Engineer: What is the target?

Analyst: A SnoaL-like domain-containing protein from Eubacteriales, or possibly one domain of it. The site is mostly a surface of strands, bordered by a helix.

Engineer: The target sequence is: MLANITENKKITEMTVDEIMAERALYEEVIRNCTYKEPQEIADLFEAYTMLIWKHKQVGRVYDFYFDGLKEERDGGANLEGSDHVVWDTLRTLAQFPDLNVEFVDIHCVRDGDNYRFGQVVYNTACGKGGVGPNGPGKDLSFEPYEDLEMCECWIQFIDGKWRVGKEASIRSNDAYRRLLE

The starting binder, a 71-residue minibinder, is: GEEHAVAMLERVYLASGGDDPESLFTRIFDDPIDFIDSLSTGSEEVEAHLEHSRKVMRRLFSRARALAKAQ

Modelled complex:
């Protein structure tokens, strides 16, 4: 587990110096990854997740996810390609500009020559500040929202680089629905 | 972390009211054990990983239920 898990400070509550220090920490994890052990992959995945979703560096999706990604969501939605991940991430961050991510569990094992990674994530947002996929939220509630997500990833060596080739996830339906409405 | 997730699940449990709370509680997640079971591949290392995930989810629900009953 990386040191950031012990401090859950929202990006909107951080100083510029704190933001830059946290980004540098995660960037160093990515730079130093040797891809030799499951724990390094788990740390890498944590770093990418925090840089993308907490630090809003959405373009790192193209760095980490395979262009031909197979995505399965919430019991049946099947998506293909990394562009869908980028657009869905942009829509999510527009709806929840104060999105915060906390890891409940991170676990990675070998899967033959590849890796299997699983996470349980607690997500929070305080209010609806942006425009969602269907326009401004009908109910602009300032009450806190929260979501619990399970995500499983197949991390594969594709075209000379380690990438997420497949991903499956579920979210807590009632909490997630409230965040979208 | 885990404490925040447990507190959330406690609130979900209490909000389910007079319905069968354990059944509804599980179904709010589209049954996370069924989700985990759908990811099986037969590899021993992957099966151990999936069992780890089952233990995590069972622990979260057990802790949340215990807190809700202590109210």
């Amino acid at each position: 587990m990386l040191a950031n898990i012990t401090e859950n400070k929202k990006i909107t509550e951080m100083t510029v110096d704190e933001i830059m220090a946290e980004r540098a920490l995660y960037e160093e994890v990515i730079r130093n990854c040797t891809y030799k052990e499951p724990q390094e992959i788990a740390d890498l995945f944590e770093a990418y997740t925090m840089l993308i979703w907490k630090h809003k560096q959405v373009g790192r999706v193209y760095d980490f996810y395979f262009d031909g990604l197979k995505e399965e969501r919430d019991g049946g939605a099947n998506l293909e390609g990394s562009d869908h991940v980028v657009w869905d991430t942009l829509r999510t961050l527009a709806q929840f500009p104060d999105l915060n991510v906390e890891f409940v569990d991170i676990h990675c094992v070998r899967d033959g020559d590849n890796y299997r990674f699983g996470q349980v994530v607690y997500n929070t947002a305080c209010g609806k500040g942006g425009v969602g996929p269907n326009g401004p939220g009908k109910d602009l509630s300032f009450e806190p929202y929260e979501d619990l997500e399970m995500c499983e990833c197949w991390i594969q060596f594709i075209d000379g680089k380690w990438r997420v080739g497949k991903e499956a996830s579920i979210r807590s339906n009632d909490a997630y629905r409230r965040l979208l409405e | 972390g885990e404490e925040h997730a447990v507190a959330m699940l406690e609130r979900v449990y209490l909000a389910s009211g007079g319905d069968d709370p354990e059944s509804l509680f599980t179904r709010i997640f589209d049954d996370p054990i069924d989700f985990i079971d759908s990811l099986s591949t037969g590899s021993e290392e992957v099966e151990a990983h999936l069992e780890h995930s089952r233990k995590v989810m069972r622990r979260l629900f057990s802790r949340a239920r215990a807190l809700a009953k202590a109210q």

How do they meet?

Analyst: All structures and outcomes here are computed predictions, and experiments could disagree. Binder helix 1 lies by target Glu102, Tyr122 and Glu146, helix 2 covers Met150 and Ile170, and helix 3 runs past Asp105 and His107. Each variant is compared with the incumbent, the best design so far.

Engineer: What happens with binder aspartate 30 to asparagine and glutamate 45 to aspartate?

Analyst: The ranking is about the same. Asp30 in helix 2 has no stable contact, while Asn30 reaches target Ile170. Either acid at 45 only grazes target Val109 and Arg110. The starting design remains the incumbent.

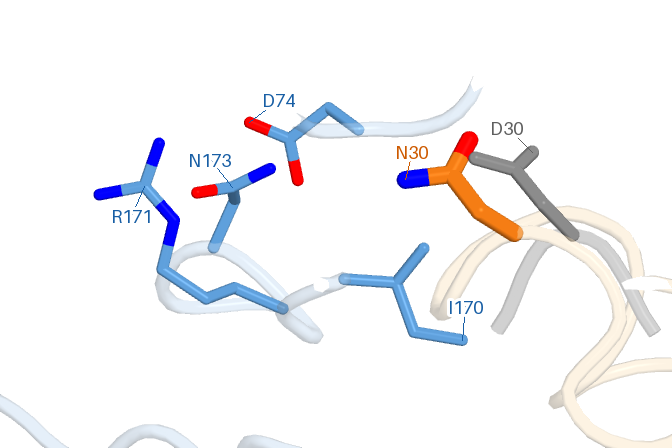
Binder aspartate 30 to asparagine near target Ile170 and Arg171, with the old side chain gray, the new one orange and target residues blue. In every panel, a dashed line is a polar contact in that particular model; the discussion ignores those that don't recur across predictions.

Engineer: And arginine 11 to methionine with histidine 49 to threonine?

Analyst: That ranks far worse. Binder Arg11 forms a salt bridge with target Glu146, and His49 hydrogen-bonds to target His107 and Glu152. Methionine has no charge and threonine has less reach, so either could be responsible. The variant cannot be placed reliably, leaving its contacts unknown.

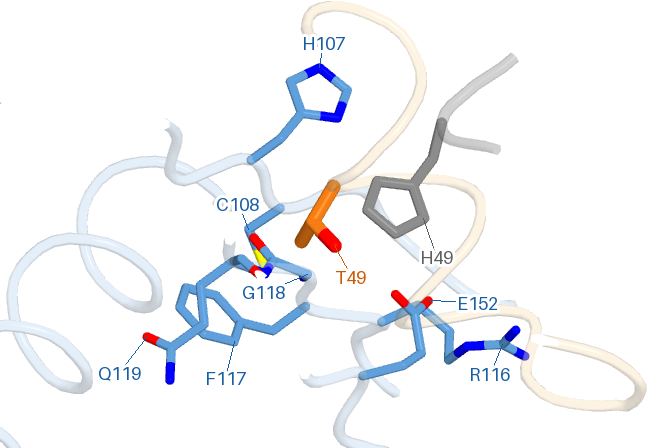
Histidine 49 to threonine near target His107 and Glu152, with the variant laid onto the earlier design's pose.

Engineer: What about methionine 8 to tyrosine and aspartate 20 to alanine?

Analyst: Predicted binding is essentially unchanged. In helix 1, Tyr8 keeps methionine's contacts with target Tyr122, Glu146, Asp147 and Leu148, and adds hydrogen bonding to Ser172. Loop position 20 has no lasting contact either way. The ring seems to fit, but the pair is not kept.

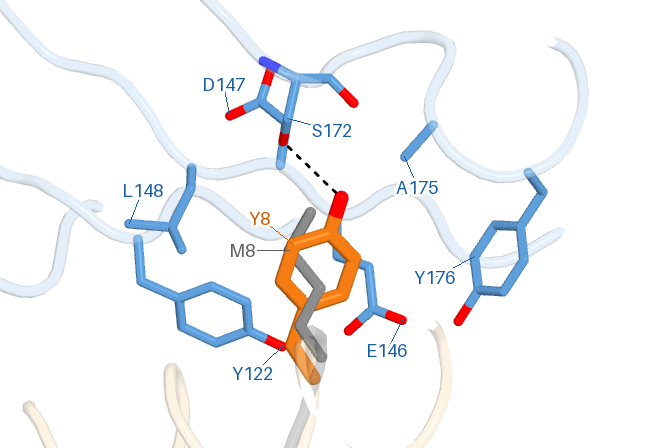
Methionine 8 to tyrosine among target Tyr122, Glu146, Leu148 and Ser172.

Engineer: How do isoleucine 28 to aspartate and methionine 57 to arginine fare?

Analyst: They are predicted to impair binding. The binder shifts, and position 28 goes from brushing target Arg171 and Ser172 to brushing Gly75. Met57 in helix 3 touches target Val120 and Met150, whereas Arg57 retains only Met150. A charge probably suits that nonpolar patch poorly, though Asp28 may share the blame.

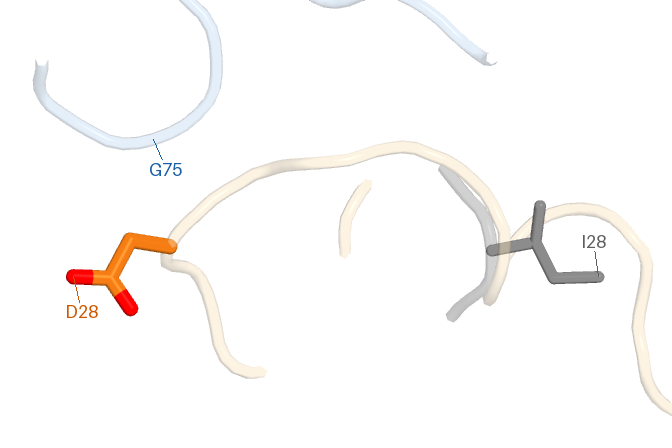
Isoleucine 28 to aspartate near target Gly75, with the old binder laid onto the new pose.

Engineer: Suppose we take aspartate 30 to threonine and serine 43 to asparagine.

Analyst: The variant ranks level with the incumbent, which stays. Binder Thr30 gains contact with target Ile170. In the loop, Asn43 hydrogen-bonds to target Asp111, which the shorter serine hardly reaches. These added contacts bring no clear advantage.

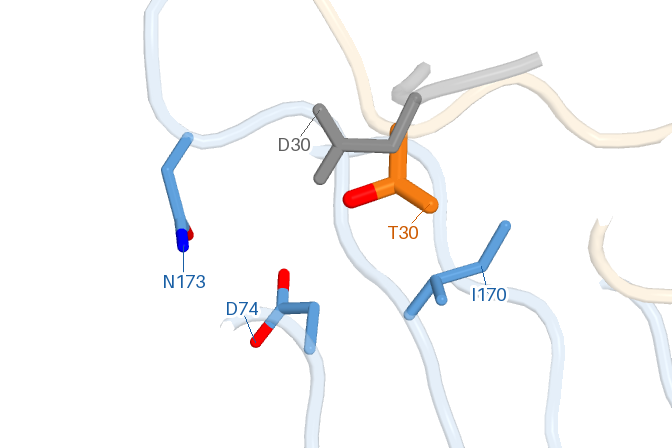
Aspartate 30 to threonine near target Asp74, Ile170 and Asn173.

Engineer: What of leucine 9 to aspartate and phenylalanine 29 to serine?

Analyst: This pair ranks worse. Binder Leu9 and Phe29 both cover target Leu148, and the ring extends over Ile170, Arg171 and Ser172. Asp9 holds no contact, while Ser29 meets target Asp74 and hydrogen-bonds to the Arg171 backbone. The binder moves, and its hydrogen bonds to target Glu102 disappear. Lost hydrophobic cover is a plausible cause.

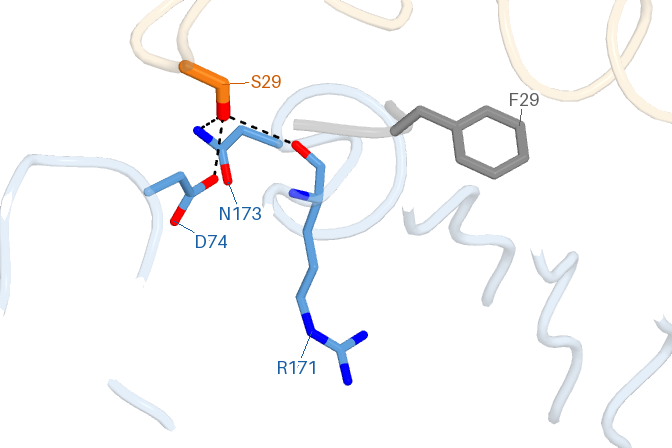
Phenylalanine 29 to serine near target Asp74 and Arg171, with the old binder laid onto the new pose.

Engineer: And alanine 5 to isoleucine with arginine 11 to lysine?

Analyst: Predicted binding is impaired. Binder Ile5 rests against target Tyr122, which alanine only skims. Lys11 keeps the positive charge but loses the bridge to target Glu146, and the binder's first residues let go of Glu102 and Val104. Arginine's longer reach may matter, or isoleucine may displace the helix.

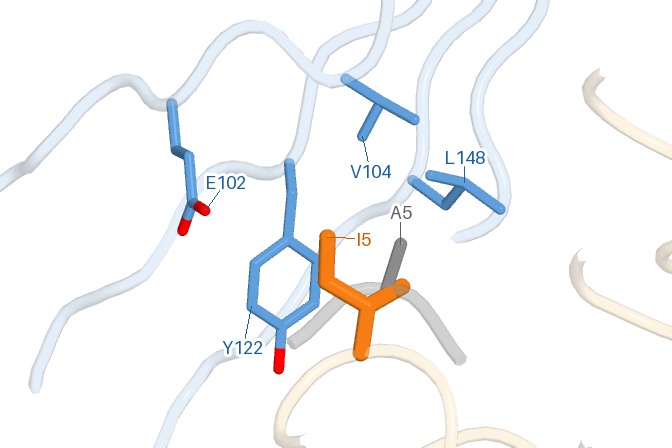
Alanine 5 to isoleucine near target Val104, Tyr122 and Leu148.

Engineer: How about arginine 27 to isoleucine and glutamate 45 to aspartate?

Analyst: There is no appreciable change in rank, so neither is adopted. Ile27 in helix 2 finds a nonpolar partner in target Leu179, where arginine has no stable contact. Binder position 45 again stays on the fringe.

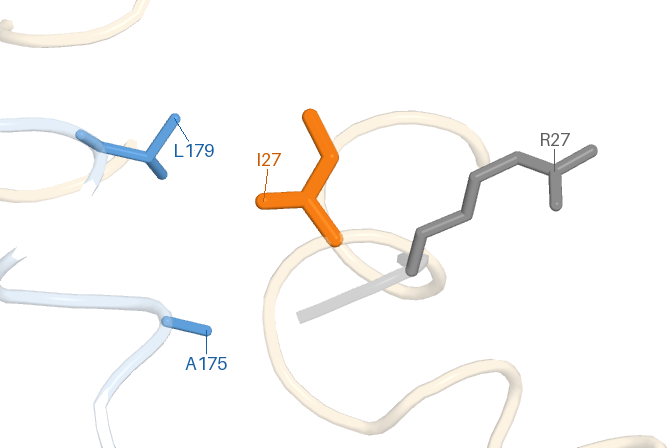
Arginine 27 to isoleucine beside target Ala175 and Leu179.

Engineer: What follows from phenylalanine 35 to glutamine and valine 46 to alanine?

Analyst: A worse ranking. Binder Phe35 spreads across target Met150, Ala168, Ser169 and Ile170, but polar Gln35 leaves that patch and merely grazes Gly75. Ala46 in helix 3 largely gives up valine's contact with target Asp111 and Arg116. Both changes remove packing, so their costs cannot be separated.

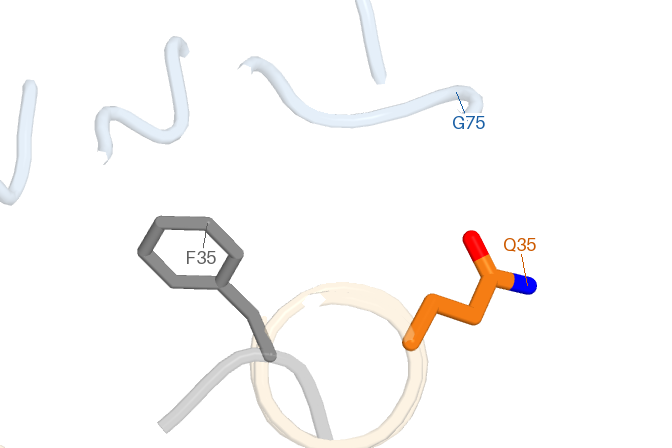
Phenylalanine 35 to glutamine near target Gly75, with the old binder laid onto the new pose.

Engineer: What about glycine 1 to isoleucine with histidine 49 to threonine?

Analyst: The variant ranks far worse. Binder Ile1 trades glycine's backbone hydrogen bond to target Glu102 for side-chain contact with Glu102 and Tyr122. Thr49 touches target His107, Val109 and Arg116, but the hydrogen bonds to His107 and Glu152 are gone. Both Thr49 variants fall sharply, which implicates the lost histidine, although it is never changed alone.

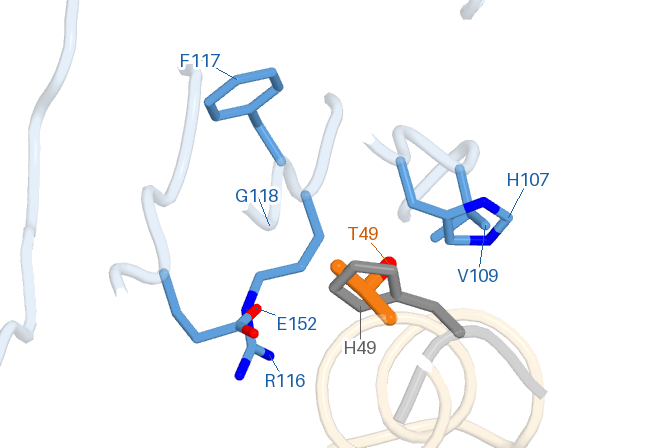
Histidine 49 to threonine among target His107, Val109, Arg116 and Glu152.

Engineer: And histidine 4 to leucine with threonine 41 to aspartate?

Analyst: These leave the ranking about where it is, and the incumbent stands. Binder Leu4 keeps histidine's contact with target Tyr122 but cannot replace its hydrogen bond to Glu102. Loop residue Asp41 forms a salt bridge with target Arg116, which threonine scarcely touches, yet also approaches the like-charged Asp111. Gains and losses may cancel.

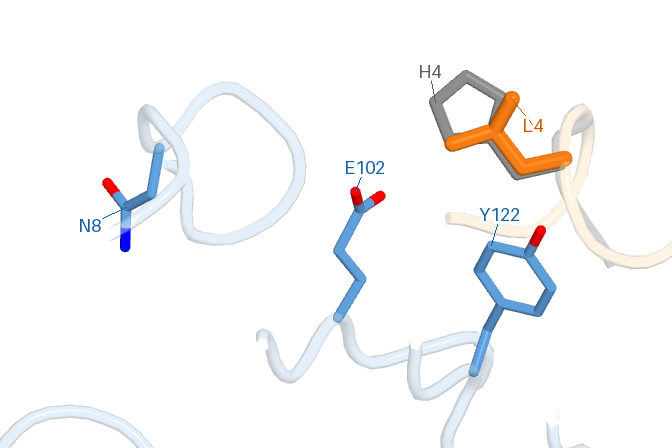
Histidine 4 to leucine beside target Glu102 and Tyr122.

Engineer: How does threonine 41 to serine go with histidine 52 to tyrosine?

Analyst: Predicted binding holds steady, and the pair is not carried forward. Binder Ser41 has no lasting contact. Tyr52 in helix 3 does what histidine does, hydrogen-bonding to target Asp105 and lying against His107. Either polar ring appears to serve.

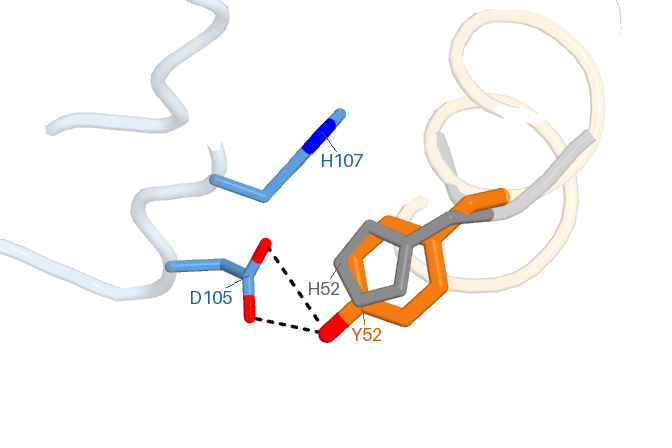
Histidine 52 to tyrosine beside target Asp105 and His107.

Engineer: What about glutamate 2 to asparagine and methionine 8 to aspartate?

Analyst: They are predicted to impair binding severely. Binder Asn2 loosens the contact with target Val104. Asp8 retains only Tyr122 of methionine's partners, the pose shifts, and binder Arg11 loses its salt bridge. A short acid near target Glu146 and Asp147 probably brings repulsion while leaving Leu148 less covered, though Asn2 may contribute.

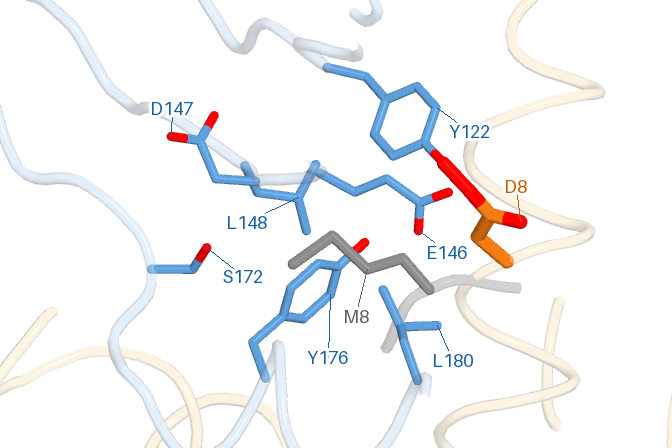
Methionine 8 to aspartate near target Tyr122, Glu146, Asp147 and Leu148.

Engineer: And glycine 1 to alanine with arginine 11 to tyrosine?

Analyst: That variant ranks worse. Binder Ala1 touches target Glu102 and Val104 without glycine's backbone hydrogen bond, and Tyr11 finds no stable partner. Every replacement of Arg11 so far comes with a decline, suggesting its bridge to target Glu146 matters, but each has a companion change.

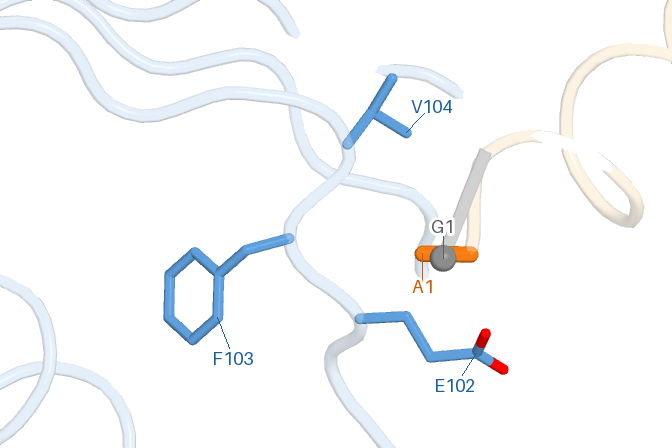
Glycine 1 to alanine near target Glu102, Phe103 and Val104.

Engineer: What happens with aspartate 31 to lysine and serine 43 to asparagine?

Analyst: They are predicted to improve binding, and this becomes the incumbent. Asp31 in helix 2 has no stable contact, whereas Lys31 lies along target Ile170 and Ala175, presumably using its long hydrocarbon stem. Binder Asn43 again hydrogen-bonds to target Asp111, while Phe29 loses Arg171 and Ser172. The earlier Asn43 variant ranks level, which points toward lysine without isolating it.

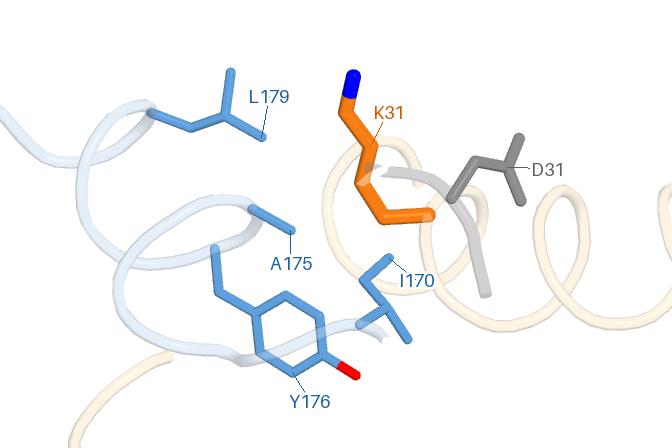
Aspartate 31 to lysine near target Ile170, Ala175 and Tyr176.

Engineer: On that design, what about leucine 9 to methionine and phenylalanine 35 to isoleucine?

Analyst: The ranking is far worse. Binder Met9 preserves the contact with target Leu148. Ile35 touches target Ile170 and Gly75 but loses Met150, Ala168 and Ser169. Together with the glutamine variant, this suggests the patch needs a broad ring and not just a nonpolar group, although an effect of Met9 cannot be excluded.

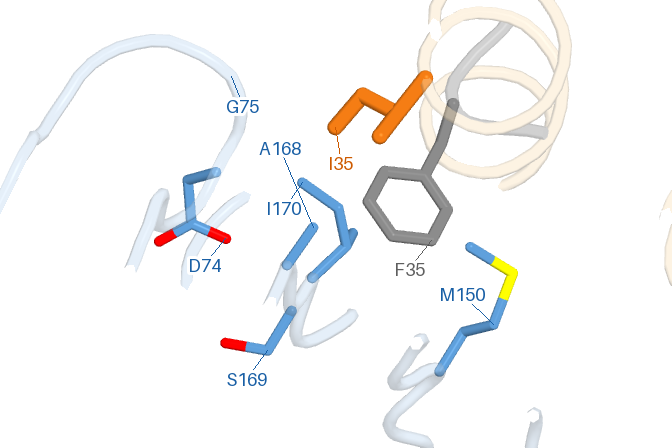
Phenylalanine 35 to isoleucine near target Gly75, Met150, Ala168 and Ile170.

Engineer: And methionine 8 to tyrosine with proline 32 to phenylalanine?

Analyst: This ranks better, and both changes are kept. In the incumbent, binder Met8 touches target Tyr122 and Glu146. Tyr8 adds Asp147, Leu148 and a hydrogen bond to Ser172. Pro32 in helix 2 only skims target Met150 and Ile170, while Phe32 covers both, plus Leu148 and Ser172. The earlier Tyr8 variant shows no gain, so filling this nonpolar patch may be the main benefit, or the rings may work together.

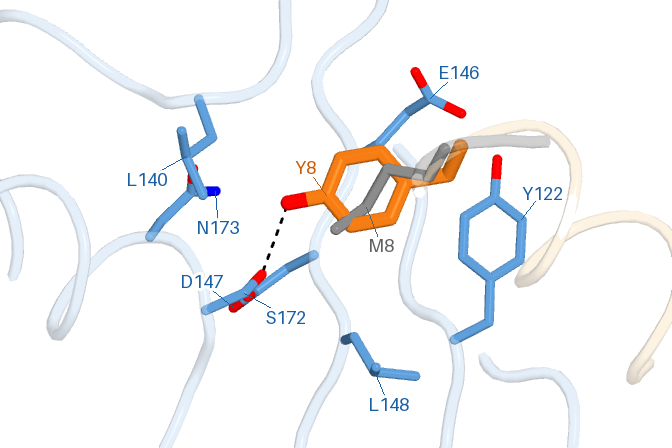
Methionine 8 to tyrosine among target Tyr122, Asp147, Leu148 and Ser172.

Engineer: Which design is best overall?

Analyst: That last variant, which ranks better than the start and has a confidently predicted interface. It carries Tyr8, Lys31, Phe32 and Asn43, although the Asn43 hydrogen bond is not among its final contacts.

Its sequence is: GEEHAVAYLERVYLASGGDDPESLFTRIFDKFIDFIDSLSTGNEEVEAHLEHSRKVMRRLFSRARALAKAQ

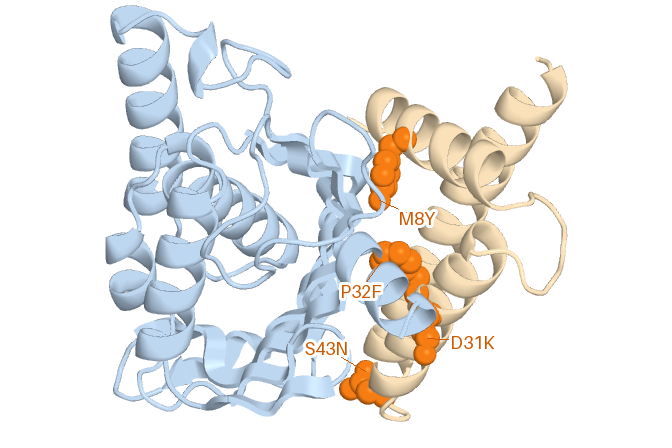
The final complex, with the target pale blue, the binder pale orange and side chains that differ from the start as orange spheres.

Engineer: So what does this target want from a binder?

Analyst: Since the changes come in pairs, single-residue lessons are inferences. The predictions favor broad hydrophobic cover over target Leu148, Met150 and Ile170, supplied by binder Phe32 and Phe35 with Leu9 and Met57. Position 8 suits a large uncharged side chain, and tyrosine there also reaches target Ser172.

Around that core, they favor binder His49 for hydrogen bonds to target His107 and Glu152, Arg11 for the bridge to Glu146, and probably Gly1 for its backbone bond to Glu102. Lysine suits position 31 beside the target helix, and histidine or tyrosine suits 52.

They disfavor charges at binder positions 8, 9 and 57, smaller side chains at 29, 35 and 49, and replacing Arg11, even with lysine. Extra contacts at peripheral positions 27, 30 and 41 offer little predicted gain.